Design review of a minibinder against Streptomyces immunity protein Imm1

Target, Imm1 from an unclassified Streptomyces: MSGQHDRNCAVVYSLDRPTMPSGYRDHELAVGVDRVAQVGALTLALDDGYVSKGSIDRGIGEYMLLGHVREFMPGSEIPIELVRQAVKEFLGNGGEIPTCIEWQEEEF

Starting binder, 73 residues: MRFMVSRTPSGKLRIRAKLEDDGTIIAKVSYINDPNVYIEVPLDKIDEYNLSEEMKRELREHKLYVKKVLGLQ

Predicted starting complex, target first:
Amino acid sequence: MSGQHDRNCAVVYSLDRPTMPSGYRDHELAVGVDRVAQVGALTLALDDGYVSKGSIDRGIGEYMLLGHVREFMPGSEIPIELVRQAVKEFLGNGGEIPTCIEWQEEEF
Amino acid sequence: MRFMVSRTPSGKLRIRAKLEDDGTIIAKVSYINDPNVYIEVPLDKIDEYNLSEEMKRELREHKLYVKKVLGLQ
């Protein structure tokens, strides 16, 4: 079982997408990576909230970002290779929803 | 609707933070050990709520974290 130091989160923004009048970006791609277990998880915030849909279930995904644990819902973890592919697609397609993985909606 | 789910560094609170279109950040705050009971607090109005000083401190720190993570330019 990987420890907290092995599970880290980063946020990714597309420079091709606009900034909202409020000054915030109109999107957020959060990327959780567990290098020991070779899995990860993604959330993609656009008009709606999306989270990766995977077959790996280790309960709530806990990934560290700037001293806070970002939580990824149960069933969101996917192989790390697909995480990398999704990030590359996101950056290459102007910040649109990657099609190389499955997504599910997350309610506030 | 853009939101995130995080735990504070103390490990005591789970915070679901939502960014509204007008730039307001609304937080649903619960204790980790009591997840079905929560309050909704606009992060710009923390001091206007009848909350413990400990919770106010954690929410103020979380406000700074959320603004950084949500990409305020």
């Amino acid at each position: 079982m990987s420890g907290q130091h092995d599970r880290n989160c980063a946020v990714v923004y597309s420079l091709d997408r606009p900034t909202m009048p409020s000054g915030y970006r109109d999107h957020e791609l959060a990327v959780g990576v567990d290098r020991v277990a070779q899995v990860g998880a993604l959330t993609l915030a656009l008009d709606d909230g999306y989270v990766s849909k995977g077959s790996i279930d280790r309960g709530i995904g806990e990934y560290m970002l700037l001293g806070h644990v970002r939580e990824f819902m149960p069933g969101s973890e996917i192989p790390i290779e697909l995480v990398r592919q999704a990030v590359k697609e996101f950056l290459g397609n102007g910040g649109e929803i990657p099609t190389c993985i499955e997504w599910q909606e997350e309610e506030f | 609707m853009r939101f995130m789910v995080s735990r504070t560094p103390s490990g005591k609170l789970r915070i679901r933070a939502k960014l509204e279109d007008d730039g307001t950040i609304i937080a649903k705050v619960s204790y980790i050990n009591d997840p079905n009971v929560y309050i909704e607090v606009p992060l710009d109005k923390i001091d206007e709520y009848n909350l413990s000083e400990e919770m106010k401190r954690e929410l103020r720190e979380h406000k700074l974290y959320v603004k950084k993570v949500l990409g305020l330019q």

The site on Imm1 combines a strand with several loops. The binder's first strand pairs with the backbone of target Val69 and Glu71, while binder Arg7 and Arg14 form salt bridges in the acidic patch of target Glu62 and Glu71. The binder's helix meets target Tyr13, Tyr24, Leu65, Leu66 and His68. Its sheet receives the target's tail, Glu106 to Phe108, and its N-terminus lies against target Arg25 to His27, Ala45 and Asp47.

All structures and outcomes here are computed predictions about the interface, not measurements. Each mutant is made from the current lead, the best design so far, beginning with the starting binder.

1. Gln73→Thr: binding is predicted to hold steady versus the current lead. The binder's last residue only grazes target Thr19, Gly23 and Arg25 as glutamine, and has no consistent partner as threonine. Small gains and losses appear elsewhere. The shorter side chain probably costs little because the original contacts are marginal. Gln73 stays.

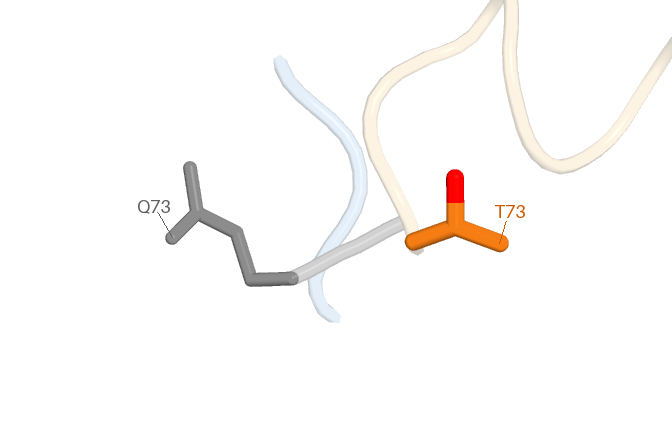
Gln73→Thr, with the old binder laid onto the new pose, the old side chain gray and the new one orange; target residues, blue in the close-ups, are too distant to be drawn here. The close-ups each come from a single predicted structure, whose polar contacts are dashed; some don't hold up in repeat predictions, and the text doesn't count them.

2. Here Leu70→Phe is examined. Predicted binding to the target is enhanced by it. Both side chains rest against target Tyr24 from the binder's helix, but an aromatic ring offers a broader surface, which may suit the tyrosine better. Elsewhere, binder Arg2 gains a salt bridge with target Glu28, and binder His62 now touches and hydrogen-bonds to target His68, so some of the benefit may be indirect. Phe70 is carried forward.

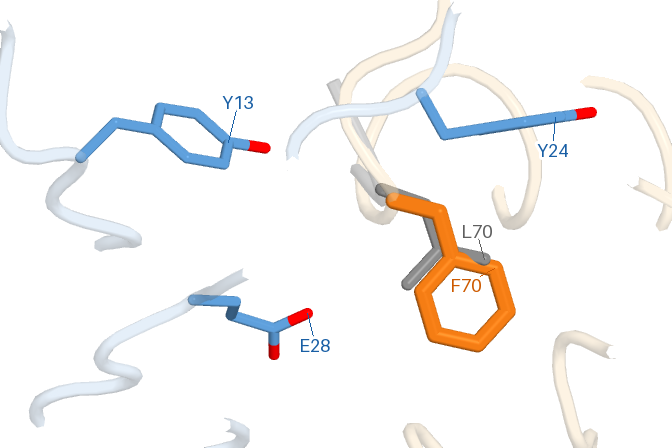
Leu70→Phe with target Tyr13, Tyr24 and Glu28.

3. Pro9→Asn/Arg16→Lys on the target: a predicted improvement. In the loop after the binder's first strand, Pro9 leans on target His68, whereas Asn9 only brushes it and neighboring Gly67. On the second strand, Lys16 does what arginine does, hydrogen-bonding to the backbone of target Glu107 and lying against Phe108. Binder Arg2 gains a hydrogen bond to target Tyr13, and binder Tyr65 to the backbone of target Leu65. Against that, binder Met1 leaves target Phe108, and binder His62 loses its hydrogen bond to target His68. The local contacts do not explain the gain, and neither change can be credited alone. Both enter the current lead.

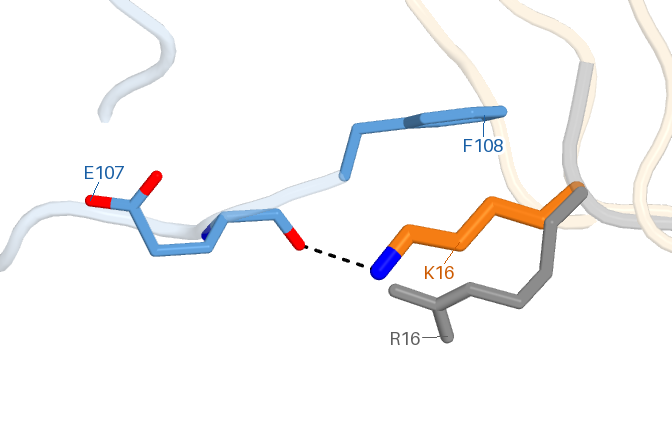
Arg16→Lys with target Glu107 and Phe108.

4. Met1→Phe/Gln73→Ser: predicted binding deteriorates versus the current lead. Phe1 reaches target Phe108 and keeps the backbone hydrogen bond to target Asp47, but loses the one to Leu46. Ser73 retains the backbone pairing with target Gly23 and adds a side-chain hydrogen bond there. Binder Gly71 bonds to target Tyr13, while binder Arg2 loses contacts with target Tyr13 and His27, and binder Arg7 stops packing against target Glu71. A bulky ring may unsettle the N-terminus, although the changes are not separated. Neither is kept.

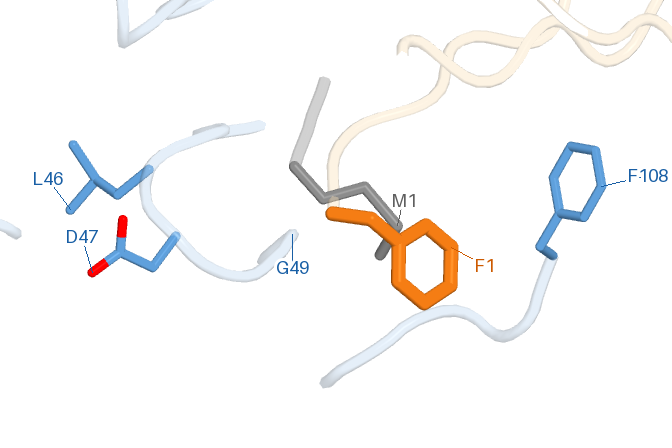
Met1→Phe with target Leu46, Asp47, Gly49 and Phe108.

5. Here Lys18→Ile is examined. Predicted binding is greatly diminished by it. In the current lead, Lys18 extends from the second strand to lie against target Phe108. The mutant cannot be placed reliably on the target, so its contacts are unknown. A stiff, β-branched side chain may fit beside the target's tail less easily than flexible lysine. The change is dropped.

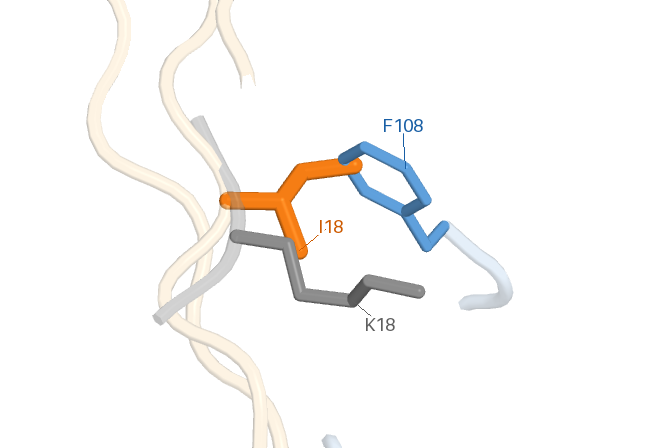
Lys18→Ile laid onto the earlier design's pose, with target Phe108.

6. Met1→Arg/Arg14→Met on the target: a severe predicted impairment. Met1 binds target Leu46 and Asp47 through its backbone, and Arg14, on the second strand, forms a salt bridge with target Glu71. No dependable complex emerges for the mutant. Methionine cannot replace that charge pairing, which is a plausible cause, but the new charge at position 1 may also contribute. The current lead stands.

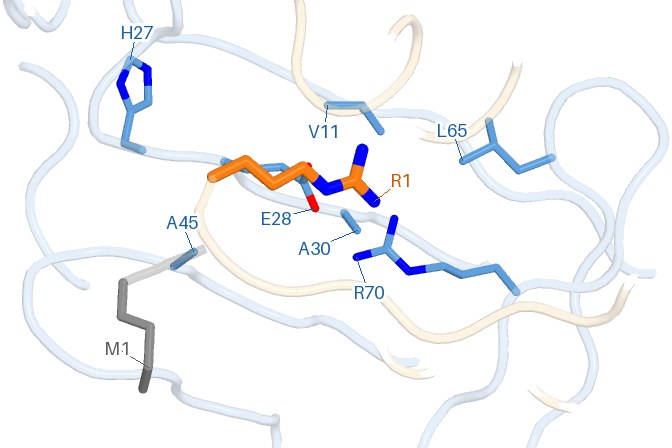
Met1→Arg laid onto the earlier design's pose, with target residues including His27, Glu28 and Ala45.

7. Arg2→Glu/Gly71→Val: predicted binding deteriorates sharply versus the current lead. Arg2 forms a salt bridge with target Glu28, hydrogen-bonds to target Tyr13 and the Arg25 backbone, and rests on target His27 and Ala45. Gly71, just past the helix, makes only glancing contact. The mutant's placement is uncertain. Glutamate would be expected to repel target Glu28, and valine may restrict a backbone that needs glycine's freedom. Either could account for the loss, and neither is kept.

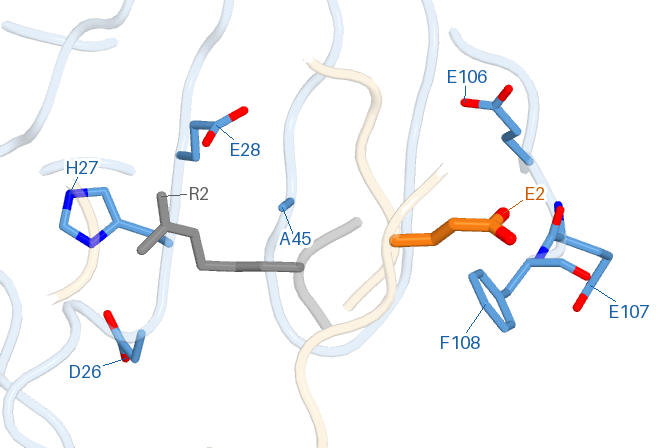
Arg2→Glu laid onto the earlier design's pose, with target residues including Asp26, His27, Glu28 and Ala45.

8. Here binder Gly23→Phe is examined. Modelled binding is much diminished by it. This glycine, on the third strand, skims target Ser22 and Tyr24. With phenylalanine there is no trustworthy binding arrangement, perhaps because the ring crowds the target loop or the binder's own fold needs glycine here. The glycine stays.

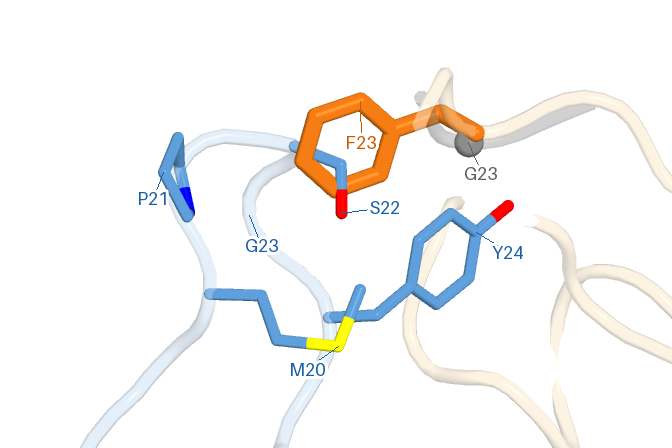
Binder Gly23→Phe laid onto the earlier design's pose, with target Met20 through Tyr24.

9. Lys18→Ser on the target: a predicted impairment. Serine is too short to maintain lysine's contact with target Phe108. Binder Lys16 also loses its hydrogen bond to the backbone of target Glu107, and binder Lys28 no longer lies against Phe108. This suggests that, in the current lead, the lysines around the target's tail support one another. Serine is not adopted.

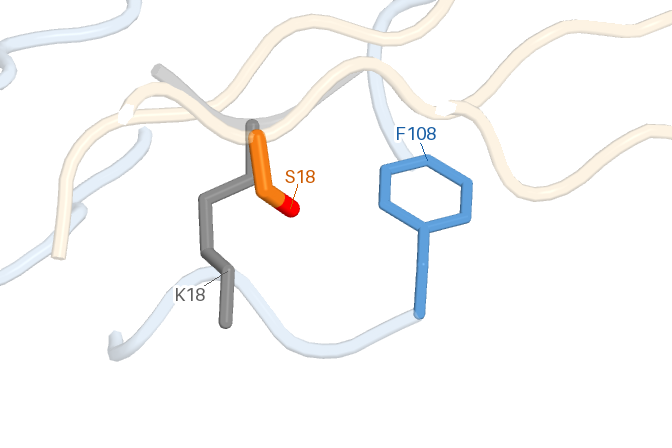
Lys18→Ser with target Phe108.

10. Lys18→Ile/Tyr65→Ala: computed binding deteriorates steeply versus the current lead. From the helix, Tyr65 covers target Leu65, Leu66 and His68 and hydrogen-bonds to the Leu65 backbone. Alanine would leave much of that patch bare, and the mutant has no reliable placement. However, Ile18, beside target Phe108, causes a large loss on its own, so the cost of alanine cannot be read from this pair. Both changes are dropped.

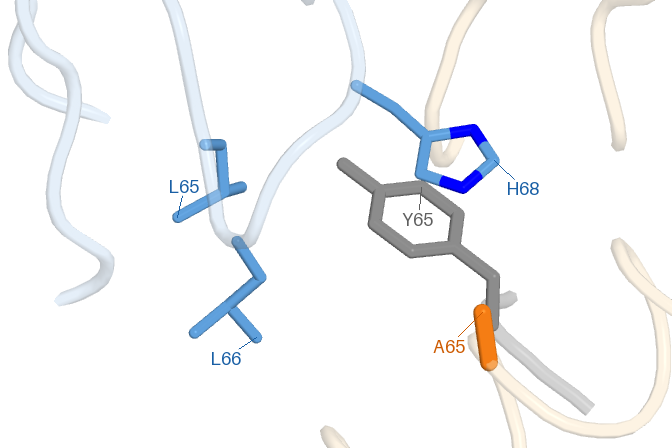
Tyr65→Ala laid onto the earlier design's pose, with target Leu65, Leu66 and His68.

11. Here Lys16→Val/Lys18→Gln is examined. Predicted binding is strongly diminished by the pair. Both lysines touch target Phe108, and Lys16 also bonds to the backbone of target Glu107. The mutant yields no convincing complex. Valine cannot make that hydrogen bond, and together the changes remove positive charge beside an acidic tail, which may explain the loss. Neither is carried forward.

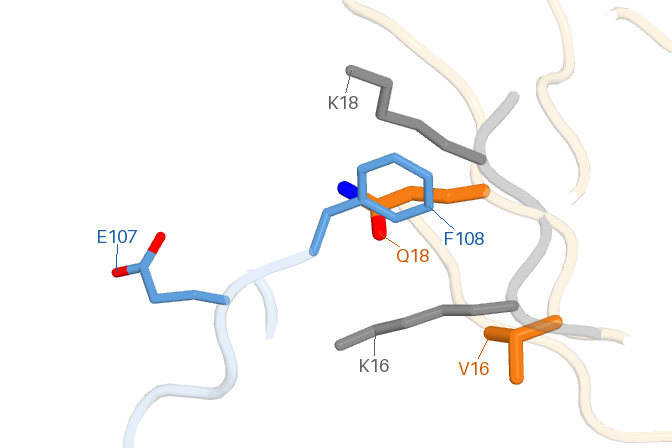
Lys16→Val/Lys18→Gln laid onto the earlier design's pose, with target Glu107 and Phe108.

12. Phe3→Glu/Tyr65→Gly on the target: a large predicted impairment. Phe3, on the first strand, lies along target Glu106, Glu107 and Phe108, while Tyr65 covers the patch around target Leu66. Where the mutant sits is unresolved. Glutamate would bring negative charge to the acidic tail, and glycine would both remove a ring and tend to weaken the helix. Their shares of the loss are unknown, and the current lead is unchanged.

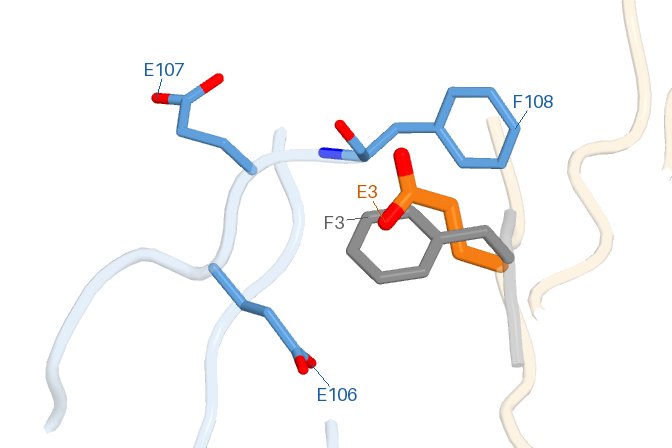
Phe3→Glu laid onto the earlier design's pose, with target Glu106, Glu107 and Phe108.

13. Val5→Thr: predicted binding improves over the current lead. On the first strand, either residue pairs with the backbone of target Glu71 and packs against that residue, so the contacts do not explain the gain. Threonine keeps valine's strand-favoring shape, and its hydroxyl may be more comfortable in these polar surroundings. Thr5 is carried forward.

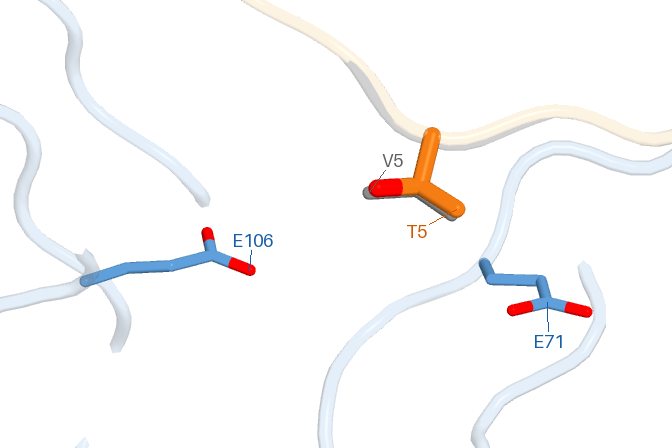
Val5→Thr with target Glu71 and Glu106.

14. Here Tyr65→Lys is examined. Binding is expected to be greatly diminished by it. In the current lead, the tyrosine sits against target Leu66 and His68 and bonds to the backbone of target Leu65. The lysine mutant cannot be positioned with any certainty. A flexible, charged side chain is probably a poor substitute for a flat ring on this largely nonpolar patch. Lysine is not kept.

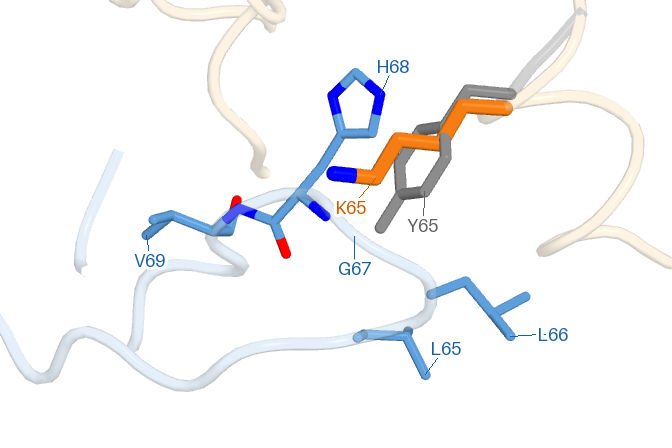
Tyr65→Lys laid onto the earlier design's pose, with target Leu65 through Val69.

15. Lys18→Gly/Val37→Ser/Tyr65→Phe on the target: a predicted improvement. Phe65 gives up tyrosine's hydrogen bond but covers target Leu65, Leu66 and His68, suggesting that the ring matters more than the hydroxyl. Gly18 hardly reaches target Phe108, and loop position 37 has no lasting target contact before or after. Binder Met1 now meets Phe108, and binder Asn9 and His62 gain hydrogen bonds to the target's Gly67 backbone and His68, respectively. Met1 loses its bond to target Leu46, and binder Leu72 its contacts with target Val11 and Tyr13. Lys18 is thus dispensable in this setting, despite the losses with isoleucine and serine, possibly because Met1 helps cover Phe108. No single change can take the credit, and all three enter the current lead.

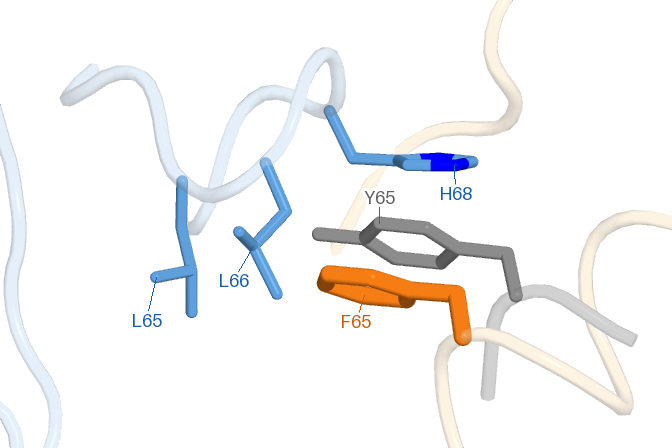
Tyr65→Phe with target Leu65, Leu66 and His68.

16. Thr5→Ile/Lys67→Ile/Lys68→Glu: predicted binding deteriorates sharply versus the current lead. Before the changes, Thr5 pairs with target Glu71, while on the helix Lys67 touches target Tyr24 and Lys68 engages target Tyr13 and Leu66. The mutant binds in a different pose. Ile5 meets target Val12, Ile67 has no steady partner, and Glu68 contacts target Val33 and Arg84 and forms a salt bridge with target Arg35. These contacts apparently do not make up for those displaced, and which change drives the move is unknown. None is kept.

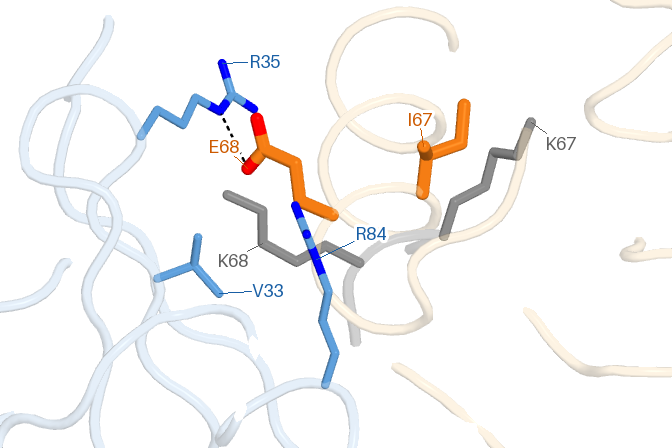
Lys67→Ile/Lys68→Glu with target Val33, Arg35 and Arg84, the old binder laid onto the new pose.

The best design overall is mutant 15, which carries Val5→Thr/Pro9→Asn/Arg16→Lys/Lys18→Gly/Val37→Ser/Tyr65→Phe/Leu70→Phe. It is predicted to bind far better than the starting binder, and its interface is modelled with confidence.

Final binder: MRFMTSRTNSGKLRIKAGLEDDGTIIAKVSYINDPNSYIEVPLDKIDEYNLSEEMKRELREHKLFVKKVFGLQ

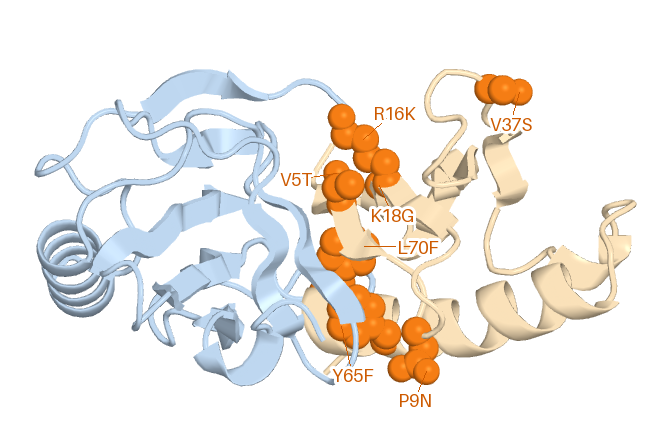
The whole final complex, with the target pale blue, the binder pale orange and side chains that differ from the start as orange spheres.

The predictions favor a binder whose first strand pairs with target Val69 and Glu71, with threonine preferred to valine at position 5. Positive side chains face the target's acids: binder Arg2 at Glu28, Arg7 at Glu62 and Glu71, Arg14 at Glu71, and Lys16 and Lys28 along the tail. Aromatic rings supply much of the packing, with binder Phe3 on that tail, Phe65 on target Leu65, Leu66 and His68, and Phe70 on target Tyr24. Single changes support the preferences at positions 5, 65 and 70, while the rest are inferred from contacts or combined changes.

The predictions disfavor lysine at binder position 65, a bulky ring at 23, and isoleucine or serine at 18, although glycine at 18 is accepted in combination. They also disfavor combinations that put acids at binder positions 2, 3 or 68, strip the ring from 65, or remove the positive charge at 14 or 16.